Interviewer: A tryptophan lies beside a cluster of cysteines at this site on a CENP-V/GFA domain-containing protein from Alphaproteobacteria. The target sequence is: MTDARCSCGALALSLAGPPALVAACHCIDCQRRTGAPFGVGAFYPTDTVAISGRPKEFVRDGGSGAKVRNYFCPDCGSTVYWRADRLPAMIGVAVGAIADPKFRPPAMSVFEQSKHVWVEITDAEHFEQGSAAKASR

The binder is a nanobody, numbered sequentially along its chain, and starts as: QVQLVESGGGLVQPGGSLRLSCAASGFTLRSNIMTWVRQAPGKGPEWIAVIFPEGMTTRTDSTKGRFTISRDNAKNTLYLQMTSLKPEDTALYYCAKLQYFTFDIEYRGPGTQVTVSS

Structure prediction before any mutation:
Amino acid sequence: MTDARCSCGALALSLAGPPALVAACHCIDCQRRTGAPFGVGAFYPTDTVAISGRPKEFVRDGGSGAKVRNYFCPDCGSTVYWRADRLPAMIGVAVGAIADPKFRPPAMSVFEQSKHVWVEITDAEHFEQGSAAKASR
Amino acid sequence: QVQLVESGGGLVQPGGSLRLSCAASGFTLRSNIMTWVRQAPGKGPEWIAVIFPEGMTTRTDSTKGRFTISRDNAKNTLYLQMTSLKPEDTALYYCAKLQYFTFDIEYRGPGTQVTVSS
Repeated sequence: MTDARCSCGALALSLAGPPALVAACHCIDCQRRTGAPFGVGAFYPTDTVAISGRPKEFVRDGGSGAKVRNYFCPDCGSTVYWRADRLPAMIGVAVGAIADPKFRPPAMSVFEQSKHVWVEITDAEHFEQGSAAKASR
Repeated sequence: QVQLVESGGGLVQPGGSLRLSCAASGFTLRSNIMTWVRQAPGKGPEWIAVIFPEGMTTRTDSTKGRFTISRDNAKNTLYLQMTSLKPEDTALYYCAKLQYFTFDIEYRGPGTQVTVSS
């Protein structure tokens, strides 16, 4: 059992079982969403996630006509989770909202073409653009 | 060049089975989120099943557990095993490579037609 919450605690998640994937993303959207040099997401089946509190939704275009919905606490501003209309069976959870230094590390580091040169994600498989193999660079 | 090429569709009687294949080139399936999607005439696309790099799968409730996604990493090939086929399963089935955070379709194949009728 893993818990995630916004900074003030008004928006919280209970997470059952392991995530399907943990990944670091260096794309500009993830940098802006987090206010940090990259974002780290853990992806859970929707039916393993219990949500409490009242999030505010920010909707953006995911690129191929599908929407991505970021959910943040209206009181303190922390983005805790997101949903993609393309795959409603999954919820993405901000690893920063889990706030557990023993949480499993990301297996993948994607969009490294936008990675800050001083950032290093150890022991992950690294990709320049999304999930393509590193051989392109 | 990234390519996805589906095969294995065709005409099948109700209650029958098919295995669809999706041969991938230009990237490694094991490192990617892969999905099967179907599109029936007059309907929008419907995701069927997804497989994650570490092997976790999930599938849509609408097929009632009749369809199973799998992959063969050595052959770089994705599969959809379809059983107990019904006329409402008639659709164009295609595989797709998804982006990690948005699950947006990054690449898809042209699809293979599955037609279920007597």

How should we read the comparisons?

Designer: Every structure and every change in binding is computed, with no measurement to confirm it. Each variant is built on the best design so far, the reference, and compared with it.

Interviewer: In the binder's CDR2, F52 rests against target A20 and M90. Does F52->L compromise binding?

Designer: Yes, it is predicted to. Leucine trades both contacts for target L21, suggesting that the aromatic ring spans this patch better.

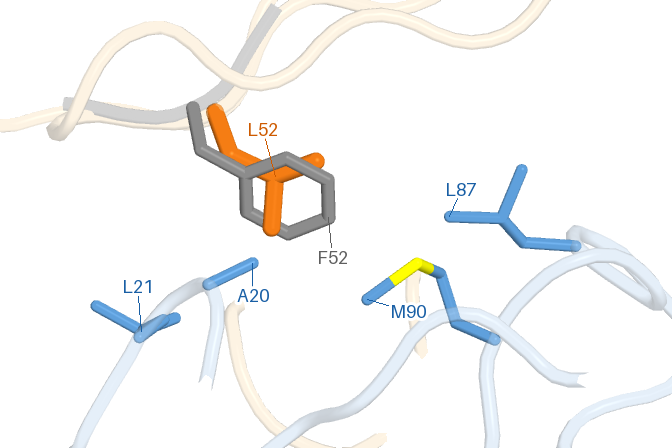
F52->L, with the old side chain gray, the new one orange, and target A20, L21, L87 and M90 blue. Only one of the repeated predictions is pictured each time, with dashes for its possible hydrogen bonds; the text goes by what most predictions agree on, which may be fewer bonds.

Interviewer: Binder S31 hydrogen-bonds to target E125, and L98 grazes target S131. Summarise the consequence of S31->G + F52->I + L98->M.

Designer: Greatly reduced predicted binding. G31 loses the bond, I52 meets target L87 and M90, and M98 reaches target R86. Binder W47 also leaves target L87, P88 and A89. No single substitution can be blamed.

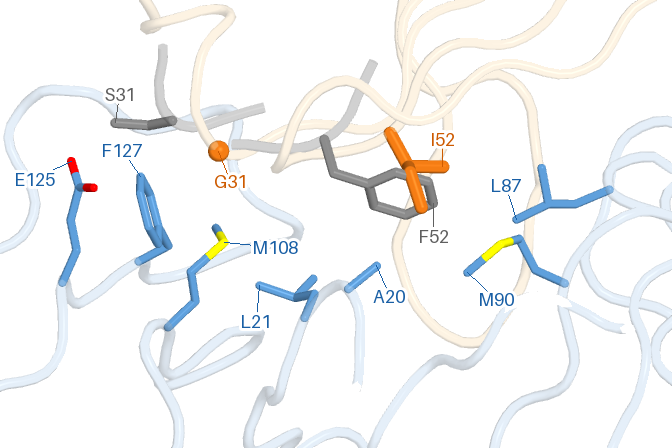
F52->I and S31->G, with target A20, L87, M90, M108 and E125.

Interviewer: Binder M56 touches target A20, P45 and M90, while F101 in CDR3 occupies a pocket including target C25, C30, F43 and W82. Is M56->I + F101->Y a weaker or stronger partner?

Designer: Weaker, the prediction suggests. I56 loses M90, and Y101 leaves most of the pocket, hydrogen-bonding to target R33 and N70. Its hydroxyl may be unwelcome in that nonpolar hollow.

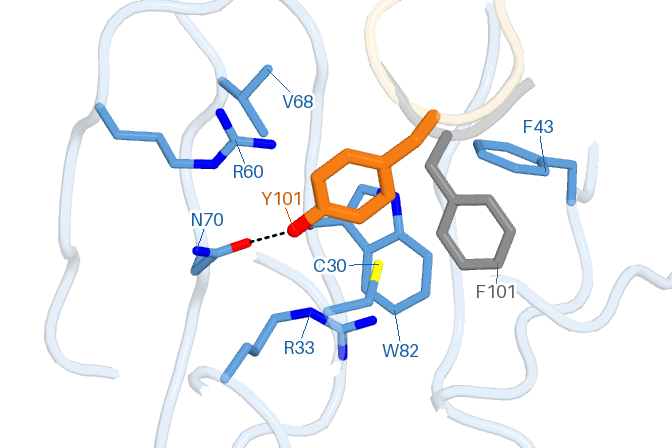
F101->Y, with target C30, R33, F43, N70 and W82.

Interviewer: Binder Y100 contacts target L21, M108, V110, G130 and S131, and T102 touches target V68. Does Y100->W + T102->S compromise binding?

Designer: Yes, as modelled. W100 loses G130 and S131, while S102 moves to target G62. Either the bulkier ring or the missing methyl group could be responsible.

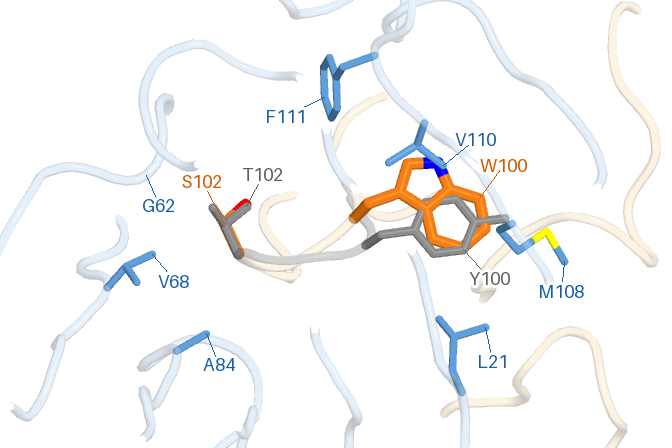
Y100->W + T102->S, with target L21, G62, V68, M108 and V110.

Interviewer: Binder E54 forms a salt bridge with target R104. What follows from E54->G?

Designer: Reduced computed binding. Glycine makes no lasting contact, so the charge pair probably helps hold CDR2 in place.

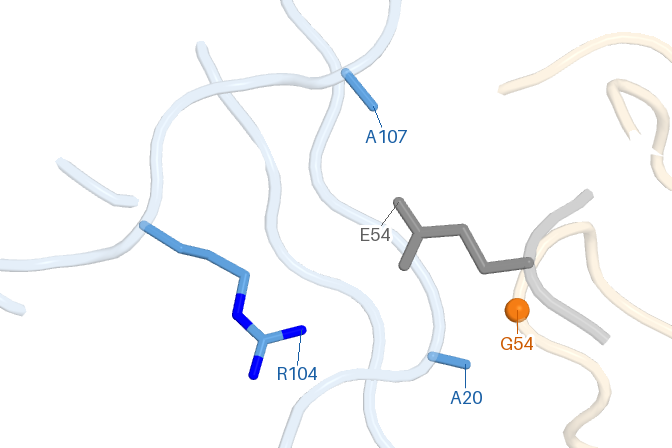
E54->G, with target A20, R104 and A107.

Interviewer: Binder L98 skims target S131, and F103 nestles among target F43, A84, R86, L87 and M90. Is L98->Q + F103->Y weaker or stronger?

Designer: Weaker, by prediction. Q98 makes only glancing contacts, and Y103 loses F43. The hydroxyl may disturb hydrophobic packing, though its effect is not isolated.

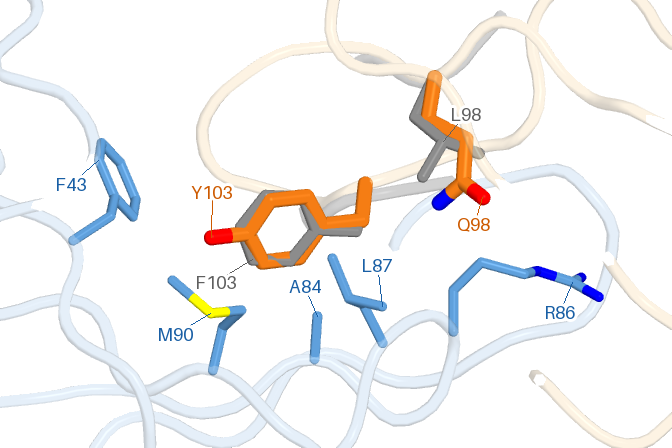
L98->Q + F103->Y, with target F43, A84, R86, L87 and M90.

Interviewer: Binder E54 pairs with target R104, K97 hydrogen-bonds to target S131, and I105 leans on target R86. Does E54->D + K97->D + I105->R compromise binding?

Designer: Yes, that is the expectation. All three interactions disappear and the binder shifts. Aspartate may be too short to reach R104, and arginine may be repelled by R86.

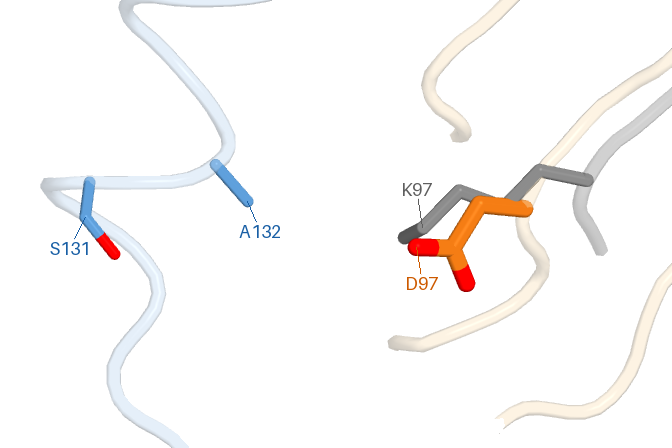
K97->D, with target S131 and A132.

Interviewer: Summarise the effect of K97->Q alone, replacing that lysine bonded to target S131.

Designer: Enhanced predicted binding, making this the reference. Q97 rests against S131 without the bond, while binder N32 and Y100 gain hydrogen bonds to the target backbone at A132 and G130. A neutral side chain may let that target loop settle closer.

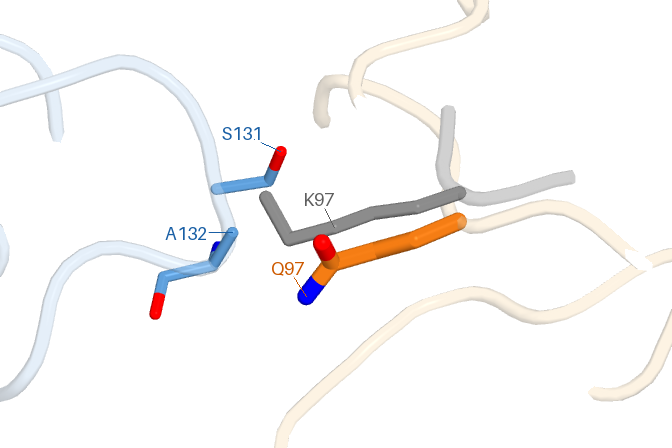
K97->Q, with target S131 and A132.

Interviewer: Binder N32 now bonds to target A132, P53 touches target M108, and Q99 brushes target F111, G130 and S131. Is N32->Y + P53->L + Q99->N weaker or stronger?

Designer: Much weaker, it is predicted. No reliable bound arrangement emerges, so contacts cannot explain why.

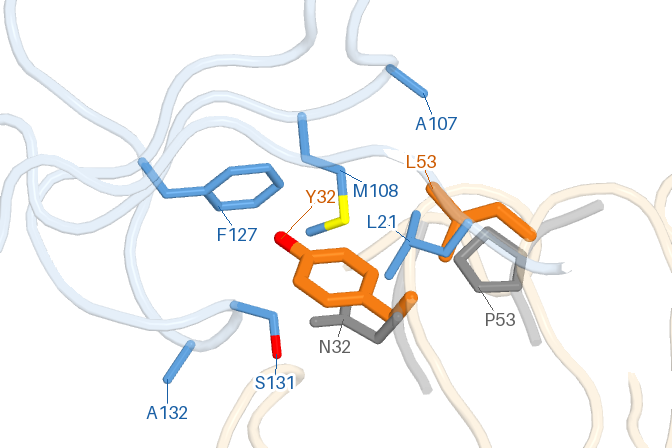
N32->Y and P53->L, with target L21, M108, F127, S131 and A132.

Interviewer: Next to N32 and its backbone bond, binder I33 grazes target L21. Does N32->K + I33->F compromise binding?

Designer: Yes, in the prediction. K32 has no stable contact, and F33 only skims target L87. Losing asparagine's bond is a plausible cost.

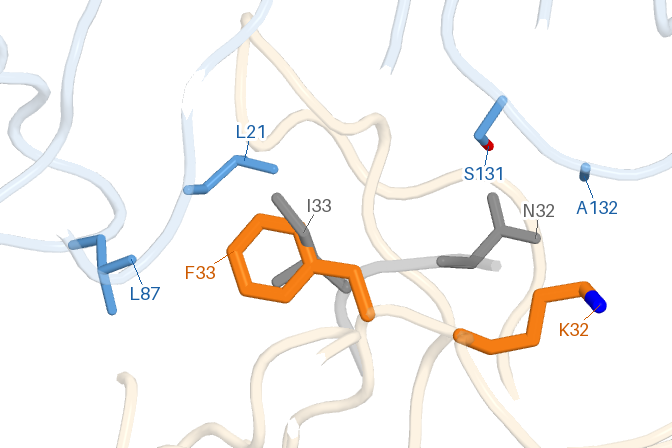
N32->K + I33->F, with target L21, L87, S131 and A132.

Interviewer: With binder I33 near target L21 and Q97 against target S131, what does I33->V + Q97->K do?

Designer: It reduces modelled binding. V33 still grazes L21, and lysine hydrogen-bonds to S131, but the bonds to the target backbone at G130 and A132 vanish. That supports the idea that glutamine suits the whole loop better.

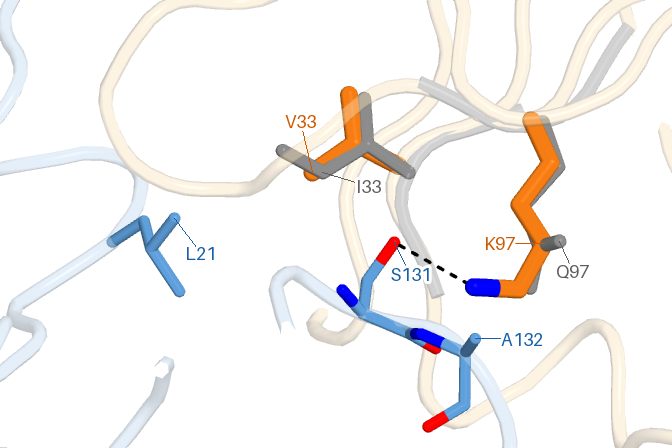
I33->V + Q97->K, with target L21, S131 and A132.

Interviewer: Binder G26 brushes target K134. D104 touches target G63, hydrogen-bonds to S64 and forms a salt bridge with R86. Is G26->N + D104->L weaker or stronger?

Designer: Weaker, as computed. N26 hardly reaches target A133, and L104 keeps only G63. Leucine's inability to make those polar interactions is the likelier cause.

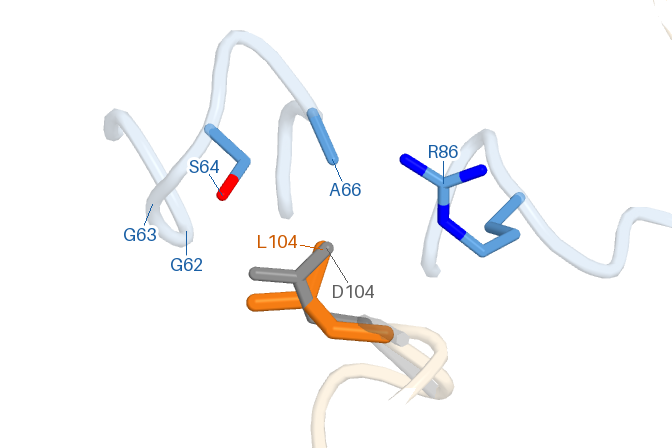
D104->L, with target G62, G63, S64 and R86.

Interviewer: Binder T58 lightly touches target A89 and M90, and T102 sits against target V68. Does T58->L + T102->H compromise binding?

Designer: No, it's a predicted improvement, and both substitutions carry forward. L58 packs against target P45 and M90. H102 reaches target C25, C27 and F111 and hydrogen-bonds to R60. Both seem to fill space that threonine leaves empty, so either could contribute.

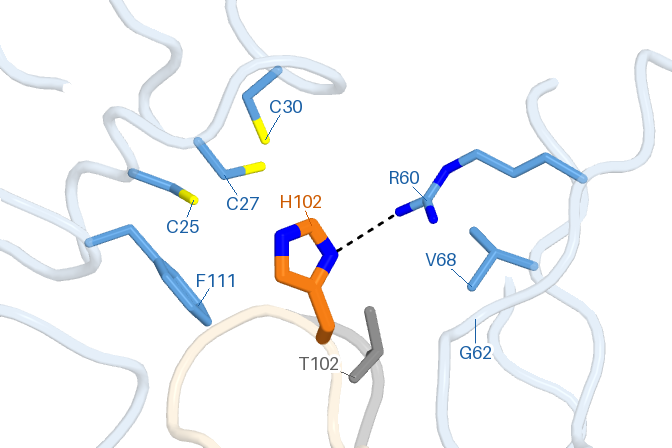
T102->H, with target C25, C27, R60, V68 and F111.

Interviewer: Binder L29 has no persistent contact, I33 skims target L21, and D104 touches target G63 and bonds to S64. Summarise L29->V + I33->V + D104->E.

Designer: Enhanced computed binding, so all three enter the reference. The valines add no contacts, while E104 keeps the S64 bond and lies against target G62. Its extra length may help, but the contacts don't clearly explain the gain.

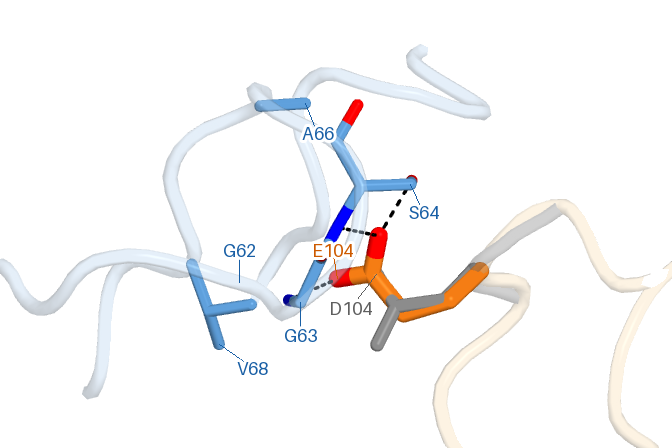
D104->E, with target G62, G63 and S64.

Interviewer: Binder Y100 now stretches from target L21 to A132, H102 lies by target C25, C27 and F111, and E104 bonds to target S64. Is Y100->H + H102->Y + E104->D weaker or stronger?

Designer: Weaker, according to the prediction. H100 loses L21 and A132, Y102 moves to target C30, R60, V68 and W82, and D104 retains the S64 bond. The smaller ring at 100 may cover too little, though any of the three could matter.

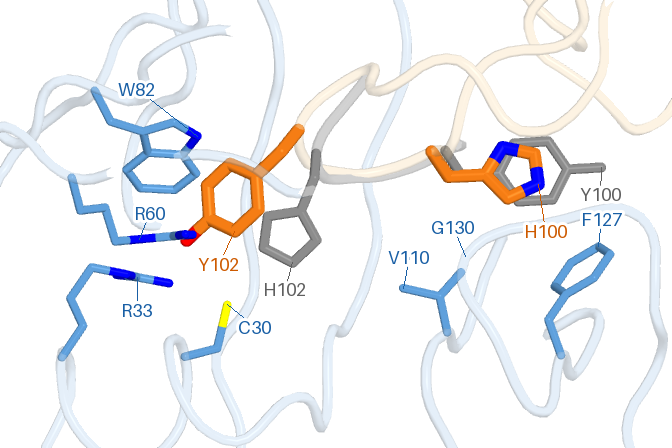
Y100->H and H102->Y, with target C30, R60, W82, V110, F127 and G130.

Interviewer: Binder F101 still sits among target A23, C25, C30, V40, G41, F43 and W82. Does F101->Q compromise binding?

Designer: Yes, the predicted loss is large. Q101 packs only against C25, with a backbone hydrogen bond to W82. A flexible polar side chain probably cannot replace the ring in this hydrophobic pocket.

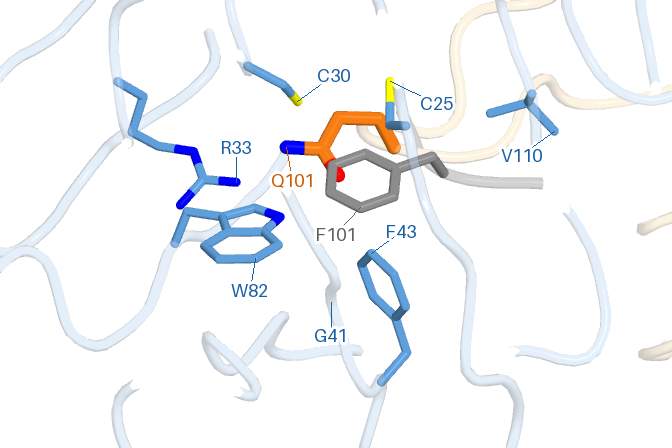
F101->Q, with target C25, C30, G41, F43 and W82.

Interviewer: Which design comes out best overall?

Designer: The one carrying L29->V + I33->V + T58->L + K97->Q + T102->H + D104->E. It is predicted to bind far better than the start, with a confidently modelled interface. Its sequence is: QVQLVESGGGLVQPGGSLRLSCAASGFTVRSNVMTWVRQAPGKGPEWIAVIFPEGMTLRTDSTKGRFTISRDNAKNTLYLQMTSLKPEDTALYYCAQLQYFHFEIEYRGPGTQVTVSS

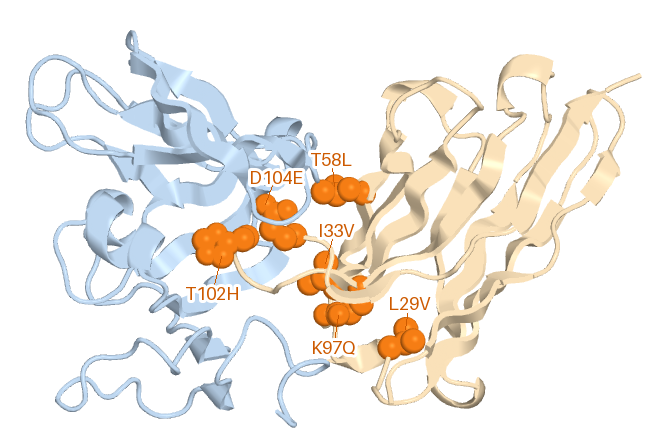
The whole final complex, with the target pale blue, the binder pale orange and side chains that differ from the start as orange spheres.

Interviewer: What does this target want from a binder?

Designer: The predictions favor an aromatic CDR3, most clearly F101 in the pocket by target W82. Beside it, Y100 covers target M108 and V110, and F103 meets target F43 and L87. Single substitutions also support F52 against target A20 and M90, acidic E54 opposite target R104, and neutral Q97 by target S131.

With less certainty, because they change in groups, the predictions favor hydrophobic L58 near target P45, H102 by the cysteines, N32 against the target backbone, and an acidic residue at 104 bonding to target S64. Framework W47 covers target L87, P88 and A89, contacts that several poorer variants lose.

They argue against polar groups at binder position 101, aliphatic replacements at 52, a charge at 97, and giving up the polar interactions at 32, 54 and 104.